Antibody variants against a DUF493 protein

The target is a DUF493 domain-containing protein from Chloroflexota: MTEVDKSELRYPIVFPIKVIGLDEPDFEDFAVEIVRRHVPELLEENILSRLSSGEKYRSVSFQFIAESRAQVDELYAELTSHKRVLMIL

The starting binder is an antibody Fv: VH: QVQLVQSGAEVKKPGASVKVSCKASGYFFLLQLMHWVRQAPGQGLEWMGRIYAPKGETKYAPRLQDRVTMTRDTSTSTVYMELSSLRSEDTAVYYCARSRYFEDDPPQSIDYWGQGTTVTVSS VL: DVVMTQSPLSLPVTLGQPASISCKSSQSLVDRFGDNNLNWFQQRPGQSPRRLIYKASTRASGVPDRFSGSGSGTDFTLKISRVEAEDVGVYYCMQNLQLPFTFGQGTRLEIK

Predicted structure:
Amino acid sequence: MTEVDKSELRYPIVFPIKVIGLDEPDFEDFAVEIVRRHVPELLEENILSRLSSGEKYRSVSFQFIAESRAQVDELYAELTSHKRVLMIL
Amino acid sequence: QVQLVQSGAEVKKPGASVKVSCKASGYFFLLQLMHWVRQAPGQGLEWMGRIYAPKGETKYAPRLQDRVTMTRDTSTSTVYMELSSLRSEDTAVYYCARSRYFEDDPPQSIDYWGQGTTVTVSS
Amino acid sequence: DVVMTQSPLSLPVTLGQPASISCKSSQSLVDRFGDNNLNWFQQRPGQSPRRLIYKASTRASGVPDRFSGSGSGTDFTLKISRVEAEDVGVYYCMQNLQLPFTFGQGTRLEIK
Repeated sequence: MTEVDKSELRYPIVFPIKVIGLDEPDFEDFAVEIVRRHVPELLEENILSRLSSGEKYRSVSFQFIAESRAQVDELYAELTSHKRVLMIL
Repeated sequence: QVQLVQSGAEVKKPGASVKVSCKASGYFFLLQLMHWVRQAPGQGLEWMGRIYAPKGETKYAPRLQDRVTMTRDTSTSTVYMELSSLRSEDTAVYYCARSRYFEDDPPQSIDYWGQGTTVTVSS
Repeated sequence: DVVMTQSPLSLPVTLGQPASISCKSSQSLVDRFGDNNLNWFQQRPGQSPRRLIYKASTRASGVPDRFSGSGSGTDFTLKISRVEAEDVGVYYCMQNLQLPFTFGQGTRLEIK
């Protein structure tokens, strides 16, 4: 099971998310800006950016404390509204 | 700003156990791995194991796995390392140390260390 | 376990001169993302270790630029461009590719 059912979670929780897109110069900043709108306390240490195998894709990993289902749902809705976001894990 | 504060020095007899504490402050305790590393007098560093605070999940060095137990108390942001069946060779400074954790990513480097706790095992 | 071998084990240096420490691993430290999982720590007398370098060549925050790391795969080097009195201590390499994390034996840097 690679994705947790968000409706079954008990908040507040540690929430991992990985945002994947093409490796463009501003993709990391783009993803961080979106996540920071929903997680304003996000620190640089909560972010890890890496090139994927083959150096075509950029993976931006986040770890944060999610306070509610609504927060997580709103974050996912915004992320998936952007064509630059190819996958969320 | 990140601080790891360990409990005080211990003197133990062979065969006893010791439990060292490490309290984290200055950031989210639940977003990290906590490692324990020891250093015998005049010797190098030996990794003992680590605990993932949210789940209490542990990994131990194979050489020590029979004698070491790591636990945490999320309400006090504290991790514990207990070493049983102590021998004179266990005399060392014991450090807690943290690394960042990201699910499904390779292990991250140790970036902060506690002040160390001296454990002396003598008859 | 990954064996880490440092040389030299003792390094007397004249103040203001460069210093160089070698670390070799028994297997490649390159992960699936192409990063080298090699770290350098400094331990000053009576103090806890302090991270200087991670990913072989990335300087940790607050570490002076006279410290630099290089190398890849199995062969790594820490350099101090101009040794200062405060640099006295023991330097350790560590691999974080896999558990258990393992350290080199340490290199004692002294001012001669």

The site covers target strand residues Ile13, Val14, Pro16, Lys18, Ile47, Leu48, Arg50, Leu51, Ser59, Ser61 and Gln63 to Ile65, plus loop residues Glu44 to Asn46 and Ser52. Binder residues are marked HC (heavy chain) or LC (light chain), and unmarked residues are the target's. Numbering is sequential along each chain.

Every structure and every effect on binding here is computed, not measured. Each design is compared with the parent sequence, the best one so far.

1. What happens to predicted affinity with HC Y27N, F28I and D105W? HC Tyr27 and HC Phe28 have no stable target contact, while HC Asp105 forms salt bridges with Lys18 and Arg50, touches Leu48 and hydrogen-bonds to Ser61. Prediction: Affinity falls, and no reliable binding pose emerges. Losing an acid between two basic residues is a plausible cause, though the changes are not tested separately.

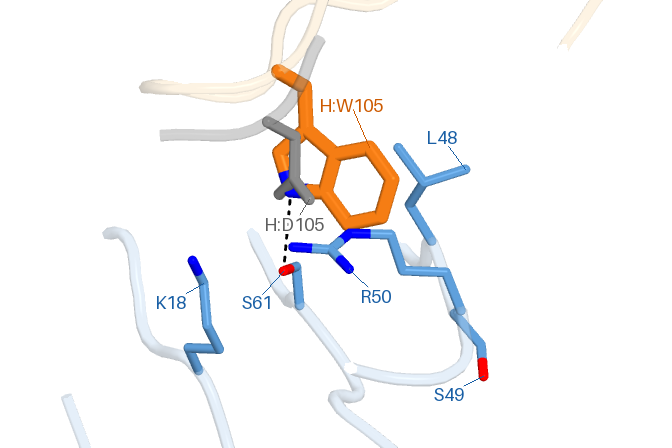
HC D105W near Lys18, Leu48, Arg50 and Ser61, with the old side chain gray, the new one orange and target residues blue. These views use one predicted model apiece and draw its polar contacts as dashes; only those that persist from model to model count as bonds in the text.

2. Do HC R98D and LC D35W reduce the binder's hold? HC Arg98 forms a salt bridge with Glu45, and LC Asp35 forms one with Arg50. Prediction: Yes, the hold is greatly reduced, and the binder's placement is uncertain. Both charge pairs are removed, and the new aspartate probably repels Glu45.

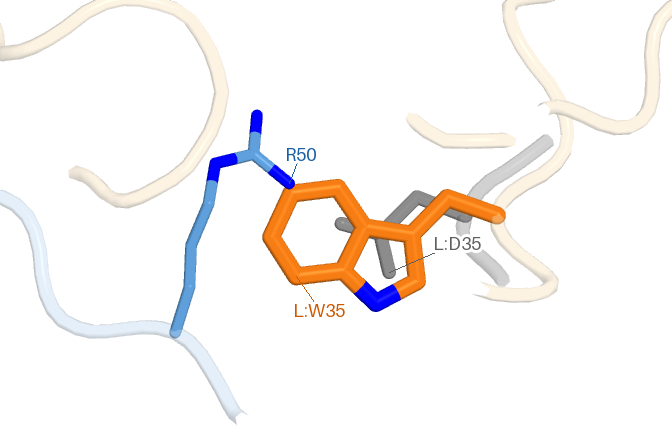
LC D35W beside Arg50, overlaid on the parent's pose.

3. Is pairing HC R100H with HC D105I harmful or helpful? HC Arg100 lies against Glu45 and hydrogen-bonds to the backbone of Glu45 and Ile47; HC Asp105 bridges Lys18 and Arg50. Prediction: Very harmful, apparently. No dependable pose is available, but isoleucine cannot pair with either positive charge, which may explain the loss.

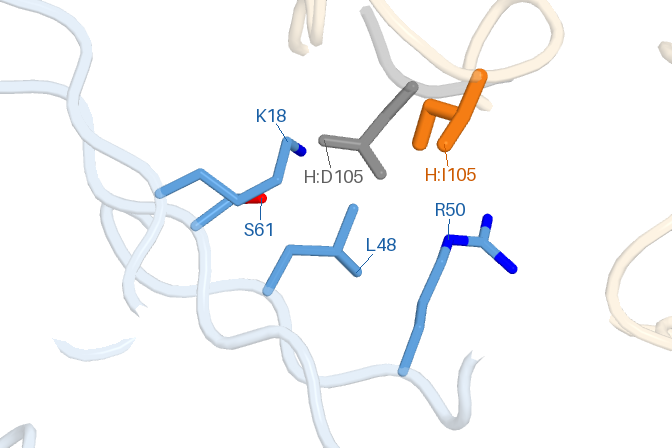
HC D105I near Lys18, Leu48, Arg50 and Ser61, overlaid on the parent's pose.

4. Compared with the parent sequence, are HC Y101L and LC F33R expected to improve binding? The HC Tyr101 backbone hydrogen-bonds to Gln63, and LC Phe33 rests on Arg50. Prediction: No, binding declines sharply, leaving the contacts unresolved. The new arginine may repel Arg50, and leucine may support the HC CDR3 loop less well than tyrosine.

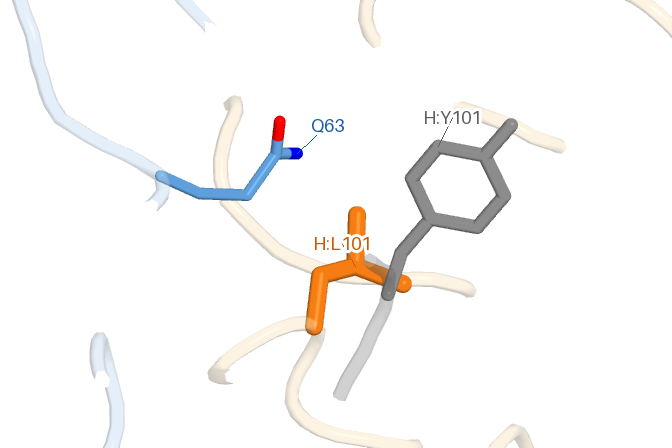
HC Y101L beside Gln63, overlaid on the parent's pose.

5. How does computed affinity respond to HC L30W and D105W? HC Leu30 only grazes Val14, whereas HC Asp105 pairs with Lys18 and Arg50. Prediction: Affinity falls steeply, with no trustworthy pose. A bulky, uncharged ring again seems ill suited to this basic patch, although the other tryptophan may contribute.

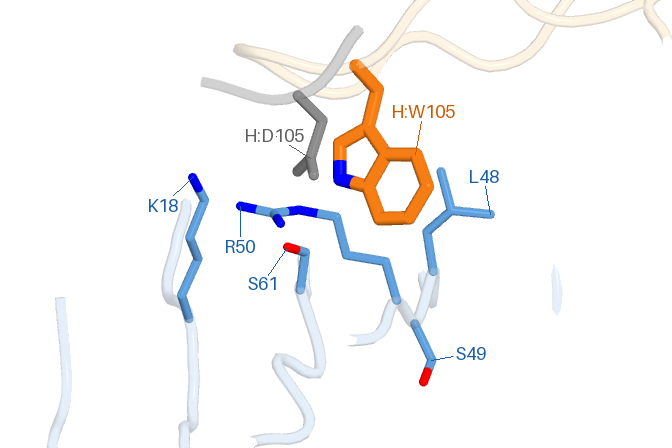
HC D105W near Lys18, Leu48, Arg50 and Ser61.

6. Do HC Y27F, HC P106G and LC D35S loosen the hold? HC Tyr27 has no lasting contact, HC Pro106 leans on Arg50, and LC Asp35 pairs with that arginine's charge. Prediction: Yes, the hold is reduced, and the docking is uncertain. Serine gives up the charge, and glycine may make the loop too flexible.

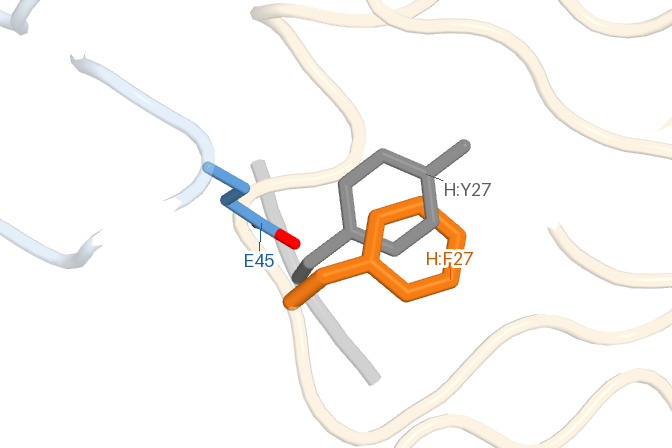
HC Y27F shown with Glu45.

7. Are HC Y27K, R98E and F102D together harmful or helpful? HC Tyr27 lacks a steady partner, HC Arg98 pairs with Glu45, and HC Phe102 nestles among Asn46, Ile47, Leu48, Ser61 and Gln63. Prediction: Strongly harmful, it seems. The binder cannot be placed reliably. One acid would face Glu45 and another replaces a well-packed ring, so either could be costly.

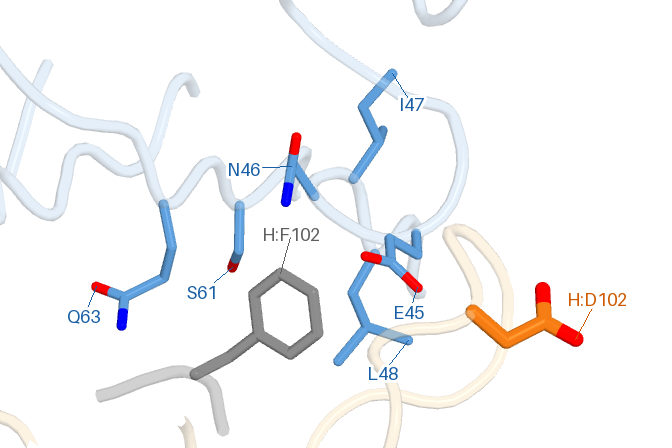
HC F102D near Asn46, Ile47, Leu48, Ser61 and Gln63, overlaid on the parent's pose.

8. Is the design with HC F102S and E103Q predicted to bind better than the parent sequence? HC Phe102 covers the patch around Leu48 and Gln63, and HC Glu103 touches Pro16. Prediction: No, binding is much weaker, with no settled pose. Glutamine keeps roughly glutamate's shape, so shrinking the ring to a small, polar serine is the likelier cause.

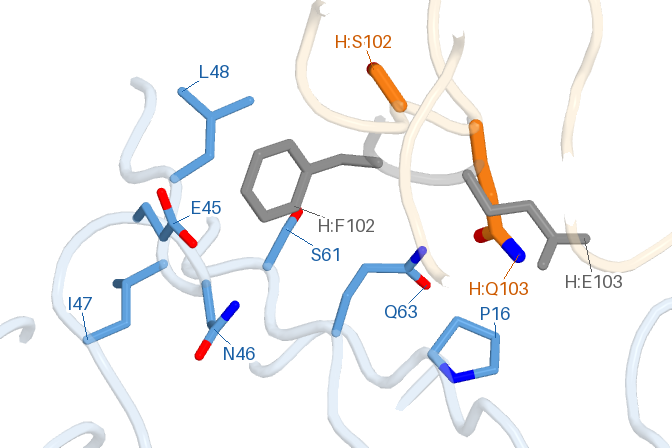
HC F102S and E103Q near Pro16, Asn46, Leu48 and Gln63, overlaid on the parent's pose.

9. What happens to modelled affinity with HC L31N and Y101K? HC Leu31 sits against Val14, Gln63, Phe64 and Ile65, and the HC Tyr101 backbone bonds to Gln63. Prediction: Affinity drops a long way, and the new contacts cannot be read. Polar asparagine probably suits this largely hydrophobic surface poorly, and losing the tyrosine may add to the cost.

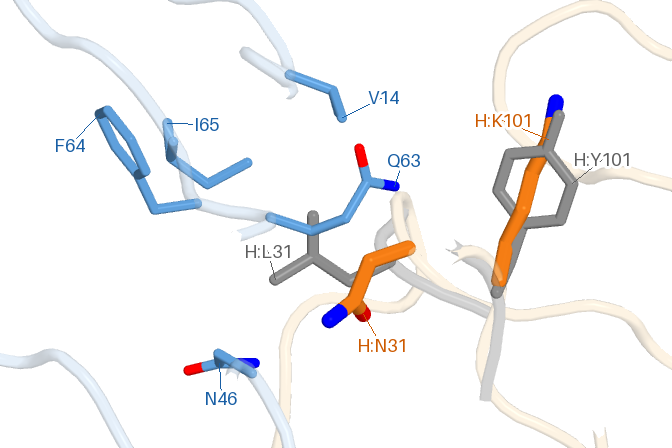
HC L31N and Y101K near Val14, Gln63, Phe64 and Ile65, overlaid on the parent's pose.

10. Do HC R100P, D105E and Q108L weaken the hold? HC Arg100 bonds to the backbone of Glu45 and Ile47, HC Asp105 bridges Lys18 and Arg50, and HC Gln108 touches Leu48. Prediction: No, the hold is about the same, and the parent sequence stays. HC Pro100 touches Glu45 without the hydrogen bonds, while HC Glu105 meets Leu48 and pairs with Arg50 alone. HC Leu108, HC Glu103 and HC Pro106 lose their respective contacts with Leu48, Pro16 and Arg50. Keeping an acid at HC 105 may make these losses tolerable.

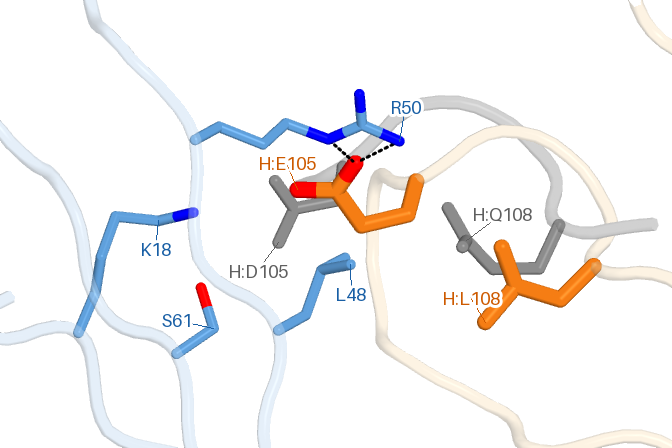
HC D105E and Q108L near Lys18, Leu48, Arg50 and Ser61.

11. Is combining HC L31I and Y101P harmful or helpful? HC Leu31 contacts Val14 and Gln63 to Ile65, and HC Tyr101 bonds to Gln63 through its backbone. Prediction: Very harmful, apparently, with no convincing pose. Proline lacks a backbone amide hydrogen and may distort the loop, while isoleucine's different branching could also disturb the fit.

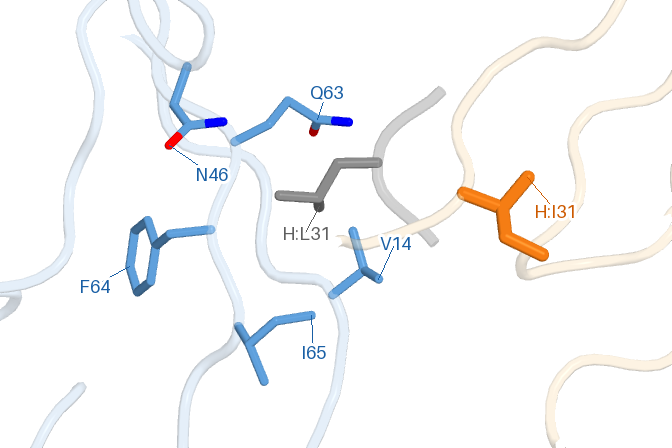
HC L31I near Val14, Gln63, Phe64 and Ile65, overlaid on the parent's pose.

12. Against the parent sequence, are HC F28I and LC F33W expected to improve binding? HC Phe28 has no consistent contact, and LC Phe33 rests on Arg50. Prediction: Yes, binding improves greatly, and both changes enter the parent sequence. HC Ile28 reaches Ile65, and LC Trp33 spreads across Arg50, Leu51 and Ser52. Added hydrophobic contact and a broader ring may both help, though their shares are unknown.

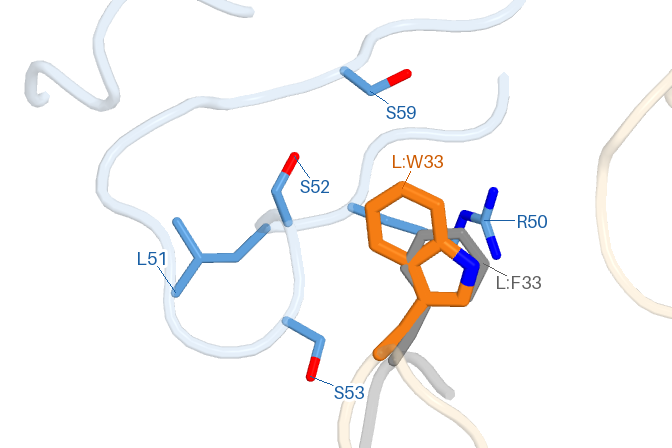
LC F33W near Arg50, Leu51 and Ser52.

13. How does computed affinity respond to HC Q32F and P54Y? HC Gln32 hydrogen-bonds to Glu45, and HC Pro54 touches Val14. Prediction: Affinity rises, and both changes are carried forward. HC Phe32 lies against Glu45 and Asn46, and HC Tyr54 covers Ile13 as well as Val14. HC Leu31 trades Ile65 for Asn46, and HC Glu103 loses a backbone hydrogen bond to Lys18. The rings' wider coverage probably outweighs the lost bonds.

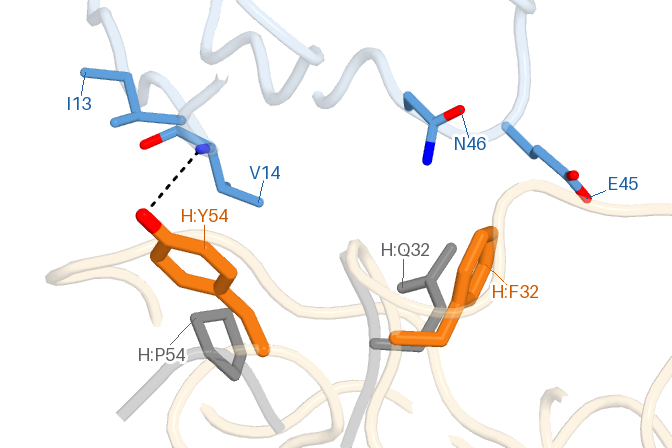
HC Q32F and P54Y near Ile13, Val14, Glu45 and Asn46.

14. Do HC R100N and Y101T reduce the hold? HC Arg100 touches Glu45 and bonds to its backbone and that of Ile47; the HC Tyr101 backbone bonds to Gln63. Prediction: Yes, the hold is far weaker. HC Asn100 keeps only the Glu45 bond, HC Thr101 still bonds to Gln63, and HC Glu103 regains its bond to Lys18. These contacts explain little, since design 10 tolerates proline at HC 100. The tyrosine ring may matter for loop shape.

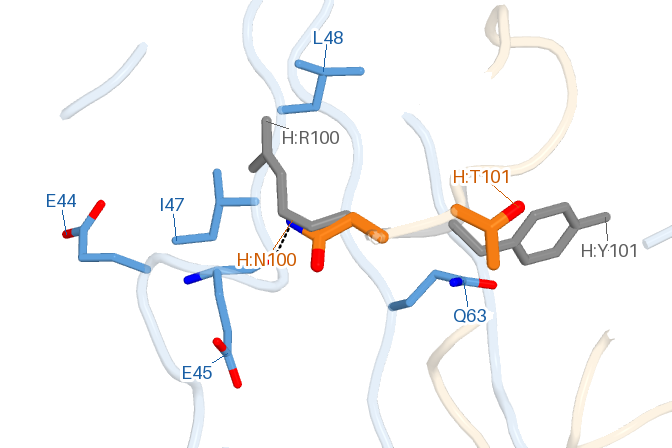
HC R100N and Y101T near Glu45, Ile47 and Gln63.

15. Are HC F32L and Y54D harmful or helpful? HC Phe32 contacts Glu45 and Asn46, and HC Tyr54 covers Ile13 and Val14. Prediction: Highly harmful, it appears, so neither is kept. HC Leu32 makes no steady contact, and HC Asp54 reaches only Val14. HC Leu31 loses Asn46 and HC Tyr101 its Gln63 bond, although HC Tyr27 now meets Glu45 and HC Leu30 meets Val14. Reduced coverage and a charge beside hydrophobic residues are likely reasons.

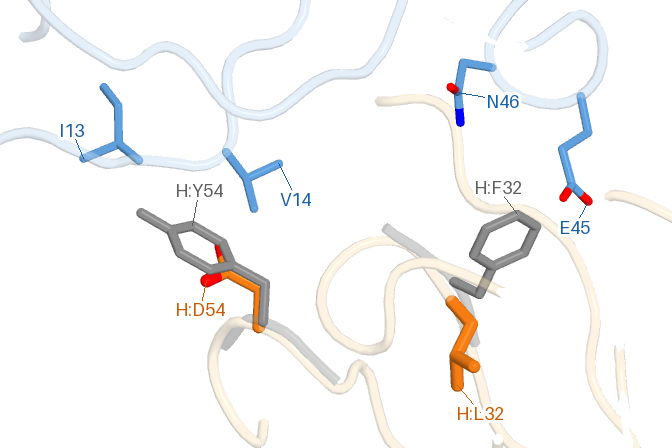
HC F32L and Y54D near Ile13, Val14, Glu45 and Asn46.

16. Is the design with HC I28V, HC D105E and LC D31V predicted to bind better than the parent sequence? HC Ile28 touches Ile65, and LC Asp31 pairs with Arg50. HC Asp105 here pairs only with Lys18, while touching Leu48 and bonding to Ser61. Prediction: Yes, binding improves, and all three changes are kept. HC Val28 retains Ile65, LC Val31 has no stable contact, and HC Phe32 loses Asn46. HC Glu105 gives up Ser61 but keeps Leu48 and forms salt bridges with both Lys18 and Arg50. Its longer reach may compensate for the removed LC acid, though no design isolates this change.

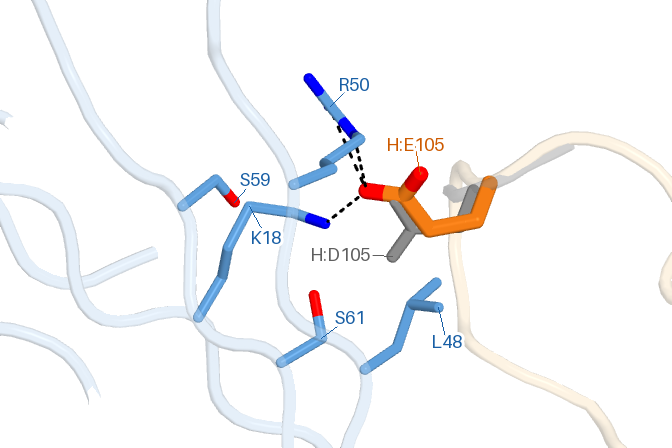
HC D105E near Lys18, Leu48, Arg50 and Ser61.

Design 16 is the best overall, with a confidently modelled interface and far better predicted binding than the start. It carries HC F28V, Q32F, P54Y and D105E, plus LC D31V and F33W: VH: QVQLVQSGAEVKKPGASVKVSCKASGYVFLLFLMHWVRQAPGQGLEWMGRIYAYKGETKYAPRLQDRVTMTRDTSTSTVYMELSSLRSEDTAVYYCARSRYFEDEPPQSIDYWGQGTTVTVSS VL: DVVMTQSPLSLPVTLGQPASISCKSSQSLVVRWGDNNLNWFQQRPGQSPRRLIYKASTRASGVPDRFSGSGSGTDFTLKISRVEAEDVGVYYCMQNLQLPFTFGQGTRLEIK

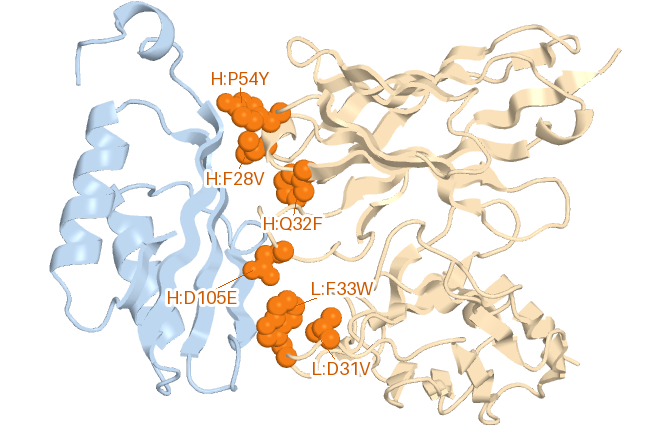
The whole final complex, with the target pale blue, the binder pale orange and side chains that differ from the start as orange spheres.

What does this target want from a binder? The predictions favor matched charges around an aromatic center: an acid at HC 105 for Lys18 and Arg50, arginine at HC 98 for Glu45, and phenylalanine at HC 102 against the surface around Leu48 and Gln63. They also favor keeping HC Tyr101 and LC Asp35.

Around that center, they favor aliphatic side chains at HC 28, 30 and 31 for Val14, Phe64 and Ile65. Rings are preferred at HC 32 against Glu45, HC 54 over Ile13 and Val14, and LC 33, where tryptophan ends up against Leu51.

The predictions disfavor acids at HC 54, 98 or 102, hydrophobic residues at HC 105, small polar residues at HC 31 or 102, and a positive charge at LC 33. Because every design combines changes, these single-position preferences remain inferences.